Client: The target is a DUF3343 domain-containing protein from Oscillospiraceae: MNTTAVSMPSVTLAIKAKRMFNEQGFTCTVKRAANVSENGCTHMIVVNGAPEIVIAFLDKYNIAYGKLLGGAMPQ

The starting antibody Fv is: VH: QVQLVQSGAEVKKPGASVKVSCKASGYTFTQYTMHWVRQAPGQGLEWMGETFPKSGRATYNEKFKGKATMTRDTSTSTAYMELSSLRSEDTAVYYCTIMKFEQLYLHYWGQGTLVTVSS VL: DIVMTQTPLSLSVTPGQPASISCRSSQSLLVSNGLILLEWYLQKPGQSPKLLIYKASNRASGVPDRFSGSGSGTGFTLKISRVEAEDVGVYYCFQSYQLPETFGGGTKLEIK

A model of the two together, with the target as the first chain:
């Protein structure tokens, strides 16, 4: 039950991340961010993976992100 | 039970091409990234690139863009790497190896395929 | 590209004695949430490489407990507490954190 939410600076970056995670066998969805004012991020991704793995893949494939959102976002 | 079985050694002339195969068994082919690693004679290991078997998309080390083309056939669980415009410096053993996406390390390796380029 | 620098290039060890191999990365391999993406591989003569250590310090399945890995950030060490004849080969460190993924230059271990 590891679900990780990460804020994204744009829908374009969120969609890029979604494609990359889906290729790796993750389930990744793009959602509009509930609060845009923090870091200027307008979107987020929700990934069924451990936080450290999700961040490692974003870093590896050079996909810019905002921050981990506090705690896992249960679905 | 995971096995990666590569095609046999090849001897080629400069300017030719070669296609190395890597047949996978014992796991779900689309759940692991396929990686290719080369080792020139007497030299160390060098990462060439990866293929995502689900989509067929490849990511290359810049050094090998234009030289290597990495593909796969999910119906036969086989990955391929084609080297074009062969030169003597392309003489090496080429390994396929796999990375389970949640593990982030190269766990199982093929036996290697020697490609010799000589005039 | 992250450059991985191994020392020494080779070492010759009397059976039963310890061995230590160093690896330095040109950038930190620490992911922001505590994950370290550094592996050690052994290539025995005439064989494919085999995983020894992953995430800097975890032994792969079937690897004897005389092998241990340590380090963080940019400096890493592989130790063999008591070298045996079957440990002969070339040891490589490897980073899987950034593309292109990169190996160290290798350290050849021989029995004296």
């Amino acid at each position: 039950m590891n679900t990780t939410a990460v804020s994204m600076p744009s829908v374009t970056l969120a969609i890029k991340a979604k494609r990359m995670f889906n290729e790796q066998g993750f389930t990744c969805t793009v959602k509009r961010a509930a609060n845009v004012s923090e870091n200027g991020c307008t979107h987020m991704i929700v990934v069924n993976g451990a936080p450290e793995i999700v961040i490692a893949f974003l870093d590896k494939y050079n996909i810019a992100y905002g921050k981990l959102l506090g705690g896992a976002m249960p679905q | 039970q995971v096995q990666l079985v590569q095609s046999g050694a090849e001897v080629k002339k400069p300017g030719a091409s070669v296609k190395v195969s890597c047949k996978a068994s014992g796991y779900t082919f689309t759940q692991y990234t396929m990686h290719w690693v080369r080792q020139a004679p007497g030299q160390g290991l060098e990462w060439m690139g990866e293929t995502f078997p689900k989509s067929g998309r490849a990511t290359y080390n810049e050094k090998f863009k234009g030289k290597a083309t990495m593909t796969r056939d999910t119906s036969t669980s086989t990955a391929y790497m084609e080297l074009s415009s062969l030169r003597s410096e392309d003489t090496a053993v080429y390994y396929c190896t796999i990375m389970k996406f949640e593990q982030l390390y190269l766990h199982y390796w093929g036996q290697g395929t020697l490609v010799t380029v000589s005039s | 590209d992250i450059v991985m620098t191994q020392t020494p290039l080779s070492l010759s060890v009397t059976p039963g004695q310890p061995a230590s191999i160093s690896c330095r990365s040109s950038q930190s391999l620490l992911v922001s949430n505590g994950l370290i993406l550094l592996e050690w591989y052994l290539q025995k003569p005439g064989q494919s490489p085999k995983l020894l250590i992953y995430k800097a310090s975890n032994r792969a399945s079937g690897v004897p407990d005389r092998f241990s890995g340590s380090g963080s950030g940019t400096g890493f060490t592989l130790k063999i507490s008591r070298v045996e004849a079957e440990d002969v080969g070339v040891y490589y460190c490897f980073q899987s954190y950034q593309l292109p993924e990169t190996f160290g230059g290798g350290t050849k271990l021989e029995i004296k």

Consultant: All structures and binding changes here are computed predictions, not measurements.

Client: Numbering each chain sequentially, is the heavy Ser55→Ile, Arg57→Phe, Phe101→Leu mutant worth synthesizing for tighter binding?

Consultant: No, it is predicted to bind far worse. In the starting design, heavy Ser55 hydrogen-bonds to target Glu23, heavy Arg57 forms a salt bridge with it, and heavy Phe101 rests against target Gln24, Gly25 and Phe26. The mutant has no reliable placement, but greasy side chains plausibly suit that acid poorly.

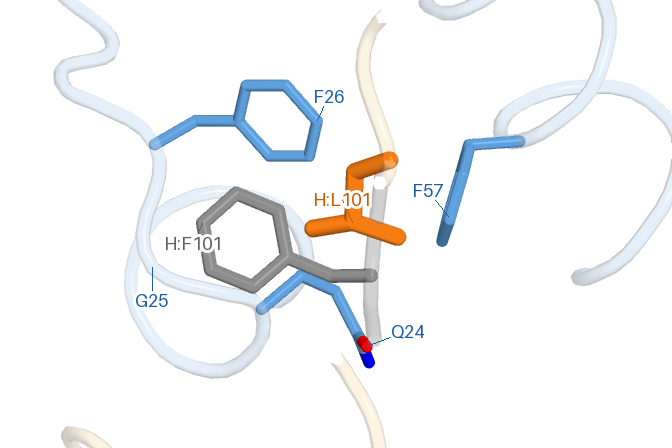
Heavy Phe101→Leu near target Gln24, Gly25 and Phe26, with the old side chain gray, the new orange and target residues blue. Here and below, any dashes link polar atoms that lie close in one sampled model; a bond that most other predictions lack is treated as absent in the text.

Client: Does heavy Phe52→Asn, Ser55→Asn, Arg57→Tyr retain less affinity than the running best?

Consultant: Yes, far less is predicted, and its position is uncertain. Heavy Phe52 covers target Glu23, Gln24 and Tyr61. Removing that ring along with the charge facing Glu23 may weaken this whole patch.

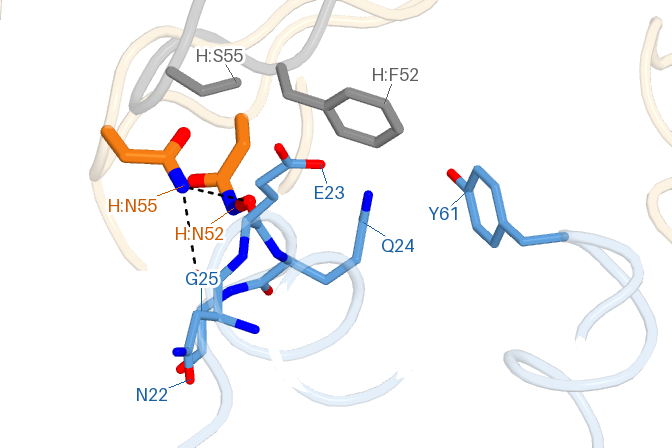
Heavy Phe52→Asn and Ser55→Asn near target Glu23, Gln24 and Tyr61.

Client: Should heavy Leu104→Ala with light Leu99→Tyr be considered a downgrade?

Consultant: Yes, a large predicted downgrade, with no dependable structure. Heavy Leu104 touches target Phe57, while light Leu99 lies against target Lys60 and Tyr61. Alanine may fall short, or tyrosine may crowd its neighbors.

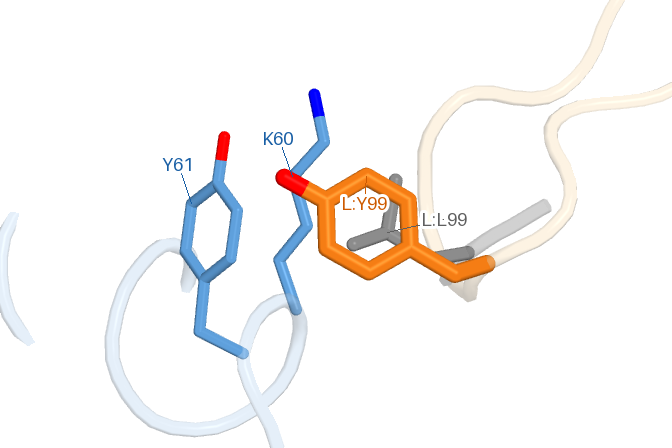
Light Leu99→Tyr, overlaid on the earlier pose, beside target Lys60 and Tyr61.

Client: Is heavy Lys54→Gly, Met99→Ser with light Ser96→Ala worth making?

Consultant: No, it is predicted to bind worse. The shortened heavy residues give up faint target contacts. Light 96 loses its backbone hydrogen bond to target Lys60, and light Asn33 stops nestling against target Glu52. Alanine keeps the same backbone, so I suspect a shift in position.

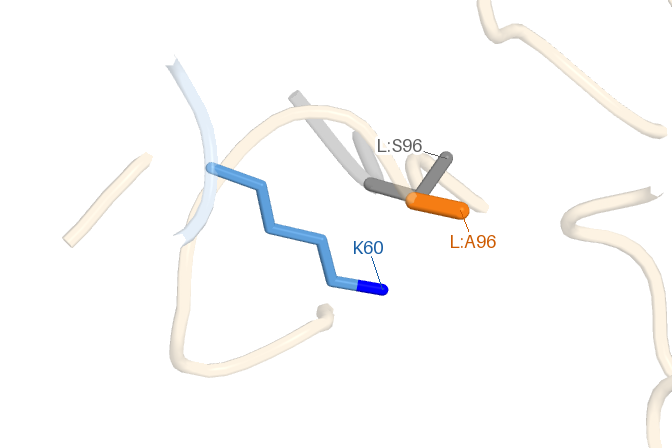
Light Ser96→Ala beside target Lys60.

Client: Does heavy Lys54→Pro, Thr59→Ser with light Leu99→Gly retain less affinity?

Consultant: Yes, far less in the prediction, which cannot settle on an arrangement. The original heavy residues contribute little directly. Glycine removes the light side chain covering target Lys60 and Tyr61, though proline could also distort the heavy loop.

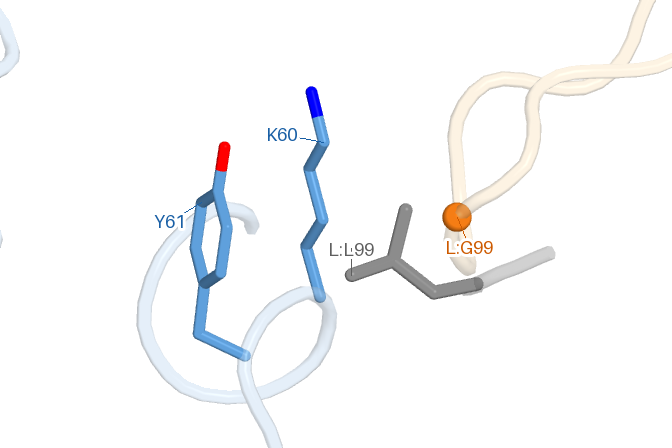
Light Leu99→Gly beside target Lys60 and Tyr61.

Client: Is heavy Phe101→Asp with light Leu99→Asp a downgrade?

Consultant: Yes, a steep predicted one, without a trustworthy fit. Both put charges where nonpolar side chains meet the target, near its Phe26 and Tyr61 respectively. Stripping water from those acids may cost more than nearby target Lys60 repays.

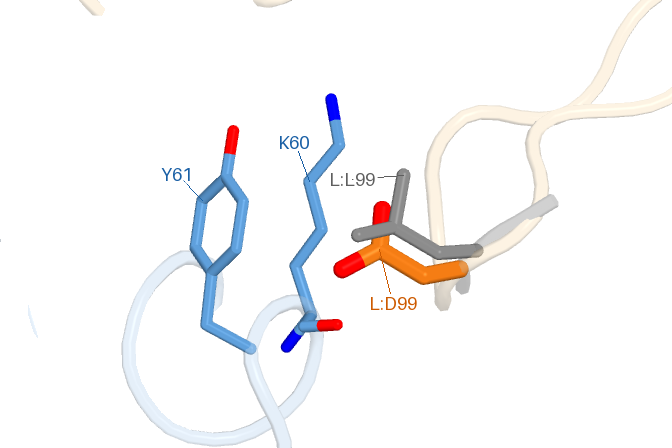
Light Leu99→Asp, overlaid on the earlier pose, beside target Lys60 and Tyr61.

Client: Would heavy Met99→Leu with light Leu37→Glu, Tyr97→Trp merit synthesis?

Consultant: No, far weaker binding is expected, and its placement is unresolved. Light Tyr97 hydrogen-bonds to target Asp59, a geometry tryptophan may not reproduce. Light Leu37 grazes target Ala56, which offers glutamate no charge partner.

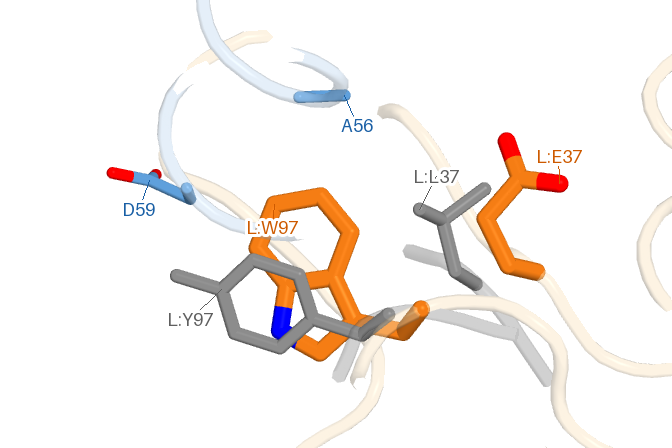
Light Tyr97→Trp and Leu37→Glu near target Asp59 and Ala56.

Client: Does heavy Thr33→Leu, Lys54→Leu, Phe101→Ile hold less affinity than the running best?

Consultant: Yes, less is predicted. Heavy Ile101 trades target Gly25 for Phe57, and heavy Glu50 gains a salt bridge to target Lys60. However, heavy Ser55 and light Ser96 lose their hydrogen bonds to target Glu23 and Lys60, perhaps outweighing those gains.

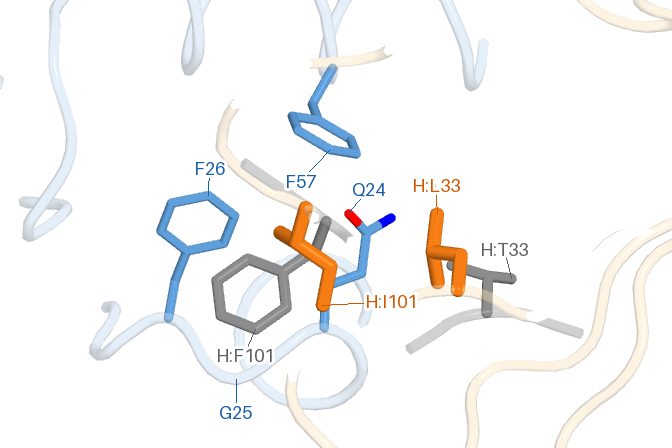
Heavy Phe101→Ile and Thr33→Leu near target Gln24, Phe26 and Phe57.

Client: Would you call heavy Arg57→Phe with light Asn33→Tyr a downgrade?

Consultant: No, a predicted lateral move, so the start remains the running best. Light Tyr33 exchanges a hydrogen bond to target Pro51's backbone for packing across Pro51, Glu52 and Leu68. That may offset heavy 57 losing its salt bridge to target Glu23 and heavy Leu104 leaving target Phe57.

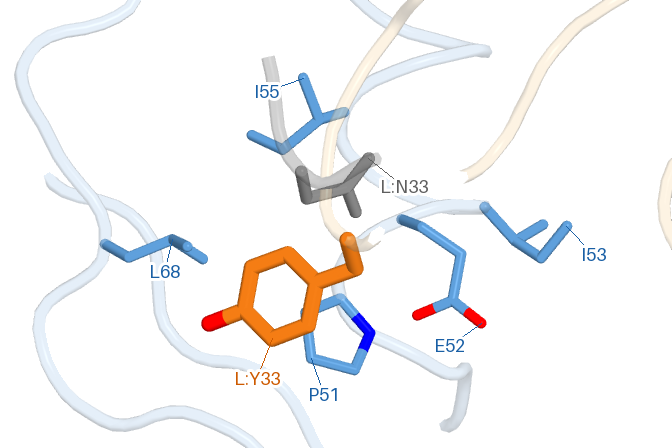
Light Asn33→Tyr near target Pro51, Glu52 and Leu68.

Client: Is heavy Glu50→Leu with light Leu99→Trp worth synthesizing?

Consultant: No, its computed binding is far weaker, and no convincing complex emerges. Both original residues meet target Tyr61. Leucine cannot supply heavy Glu50's hydrogen bond, and tryptophan may be too bulky.

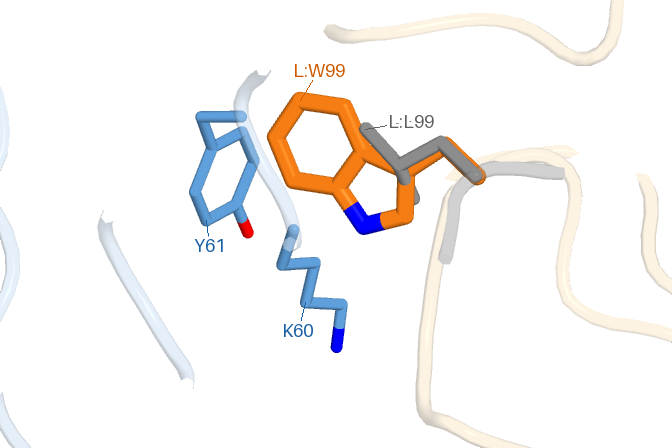
Light Leu99→Trp, overlaid on the earlier pose, beside target Lys60 and Tyr61.

Client: Does heavy Thr33→Gln, Glu50→Met retain less affinity?

Consultant: Yes, far less is expected, with an uncertain pose. Heavy Thr33 only brushes target Gln24, so I suspect the missing hydrogen bond from heavy Glu50 to target Tyr61, though neither replacement is isolated.

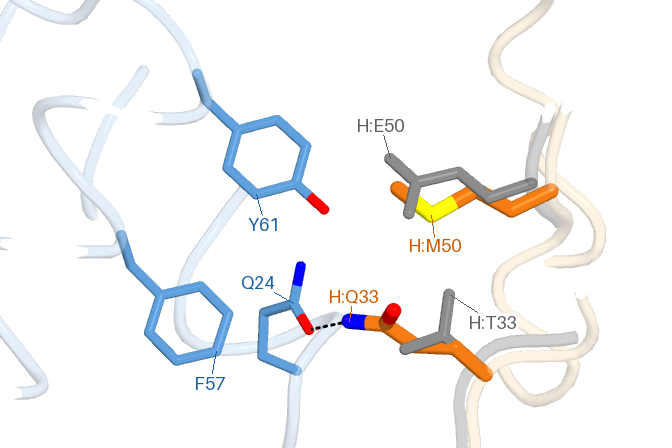
Heavy Thr33→Gln and Glu50→Met near target Gln24 and Tyr61.

Client: Should I consider heavy Phe101→Gln with light Asn33→Lys a downgrade?

Consultant: No, a predicted upgrade, and the pair becomes the running best. Heavy Gln101 keeps only the contact with target Phe26. Light Lys33 drops the hydrogen bond to target Pro51 but lies along Glu52 and Leu68. A positive charge near Glu52 may help, although no salt bridge appears and the contacts don't fully explain the gain.

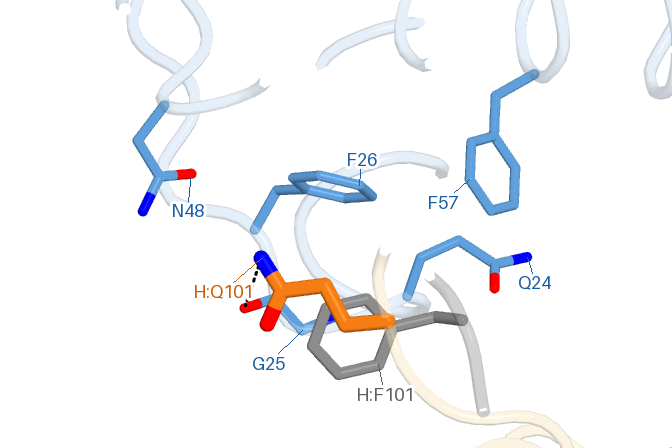
Heavy Phe101→Gln near target Gln24, Gly25 and Phe26.

Client: Is adding heavy Phe52→Met, Glu102→Gly, Leu104→Phe worthwhile for tighter binding?

Consultant: Yes, likely worth it: predicted binding improves, making this the running best. Where heavy Leu104 reaches only target Phe57, phenylalanine spans Ile53, Ala56 and Phe57, a nonpolar helical surface suited to a broad ring. Heavy Gly102 may make room, and heavy Gln101 leaves target Phe26 to touch Gln24 and hydrogen-bond to Glu23's backbone.

There are costs: heavy Met52 keeps target Glu23 but not Tyr61, light Ser96 loses its hydrogen bond, and heavy Arg57 nears the like-charged target Arg19. The credit belongs to the combination.

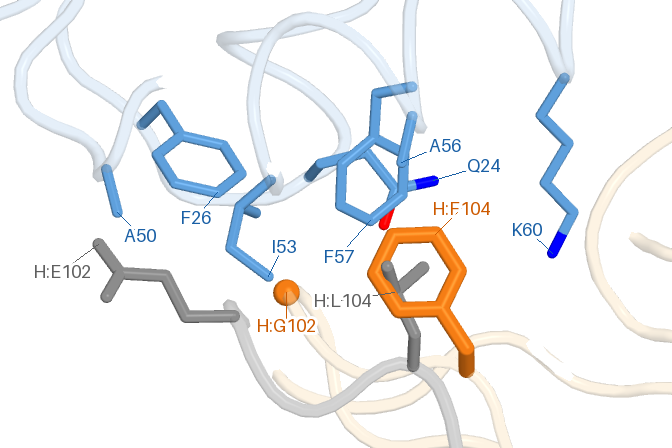
Heavy Leu104→Phe and Glu102→Gly near target Phe26, Ile53, Ala56 and Phe57.

Client: Does heavy Gly102→Phe with light Ser32→Pro, Leu99→Met retain less affinity than that?

Consultant: Yes, less is predicted, despite new contacts. Heavy Phe102 meets target Gly25 and Phe26, light Pro32 reaches target Ile55, and light Met99 adds a backbone hydrogen bond with target Lys60. Meanwhile, heavy Gln101's hydrogen bond moves from target Glu23 to Gln24, and light Glu101 packs less against target Lys60. Loop strain is possible, but the contacts leave the decline unexplained.

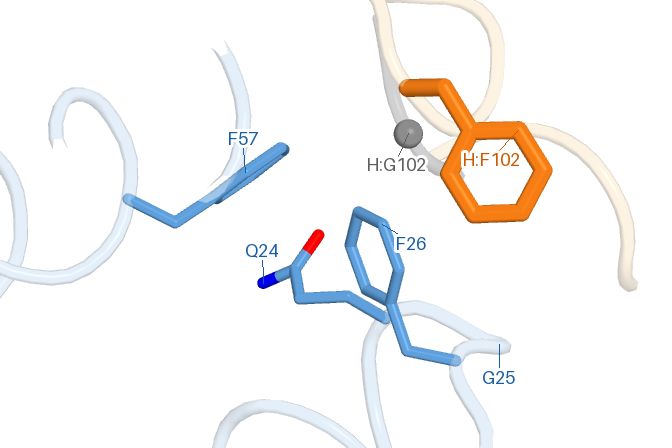
Heavy Gly102→Phe near target Gly25 and Phe26.

Client: Is light Val31→Ile, Leu37→Glu a downgrade?

Consultant: Yes, a predicted downgrade. Light Val31 touches target Ile55 and Ala56, whereas isoleucine keeps only Ala56. Light Glu37 finds no lasting partner, and heavy Phe104 loses target Ile53. The nonpolar patch seems less well covered.

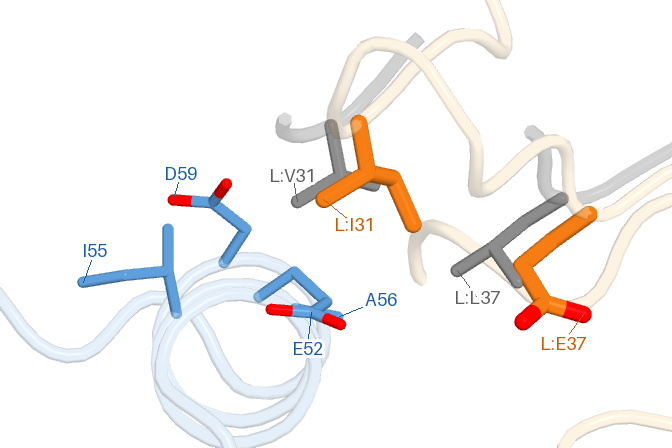
Light Val31→Ile and Leu37→Glu near target Ile55 and Ala56.

Client: Is heavy Phe104→Tyr with light Leu37→Asn, Glu101→Arg worth synthesizing?

Consultant: No, it is expected to bind far worse, and cannot be placed reliably. Light Glu101 forms a salt bridge with target Lys60, which arginine would likely repel. The other replacements bring polar groups toward the nonpolar surface around target Ala56.

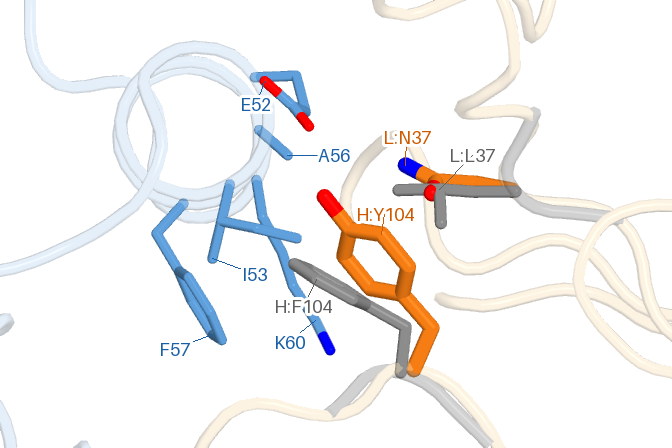
Heavy Phe104→Tyr and light Leu37→Asn, overlaid on the earlier pose, near target Ile53, Ala56 and Phe57.

Client: Which design is best overall?

Consultant: The one carrying heavy Phe52→Met, Phe101→Gln, Glu102→Gly, Leu104→Phe and light Asn33→Lys. It is predicted to bind far better than the start, with moderate confidence in its interface: VH: QVQLVQSGAEVKKPGASVKVSCKASGYTFTQYTMHWVRQAPGQGLEWMGETMPKSGRATYNEKFKGKATMTRDTSTSTAYMELSSLRSEDTAVYYCTIMKQGQFYLHYWGQGTLVTVSS VL: DIVMTQTPLSLSVTPGQPASISCRSSQSLLVSKGLILLEWYLQKPGQSPKLLIYKASNRASGVPDRFSGSGSGTGFTLKISRVEAEDVGVYYCFQSYQLPETFGGGTKLEIK

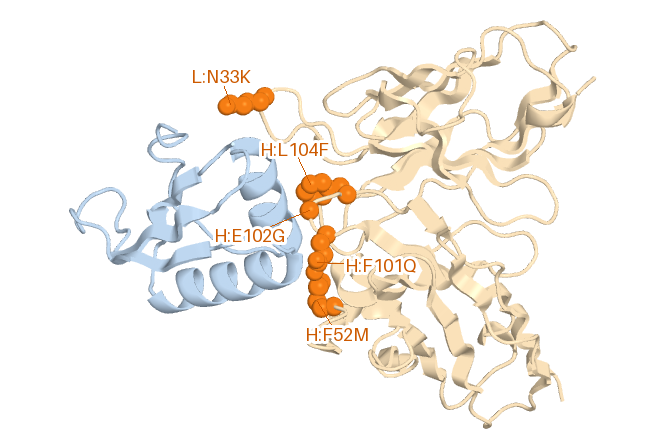
The final complex, with the target pale blue, the binder pale orange and changed side chains as orange spheres.

Client: What does this target want from a binder?

Consultant: The predictions favor nonpolar cover for target Ile53, Ile55, Ala56 and Phe57, from a ring at heavy 104 and compact valine at light 31, with glycine at heavy 102. Around that, they favor matched polar partners: heavy Ser55, Arg57 and Gln101 for target Glu23, heavy Glu50 for target Tyr61, light Tyr97 for target Asp59, and light Glu101 for target Lys60. Light Lys33 and Leu35 lie against target Glu52, while light Leu99 covers target Lys60 and Tyr61.

They disfavor replacing light Leu99 or heavy Glu50, making light 37 polar, or facing target Lys60 with a positive charge. Since the replacements all come in groups, each preference is an inference.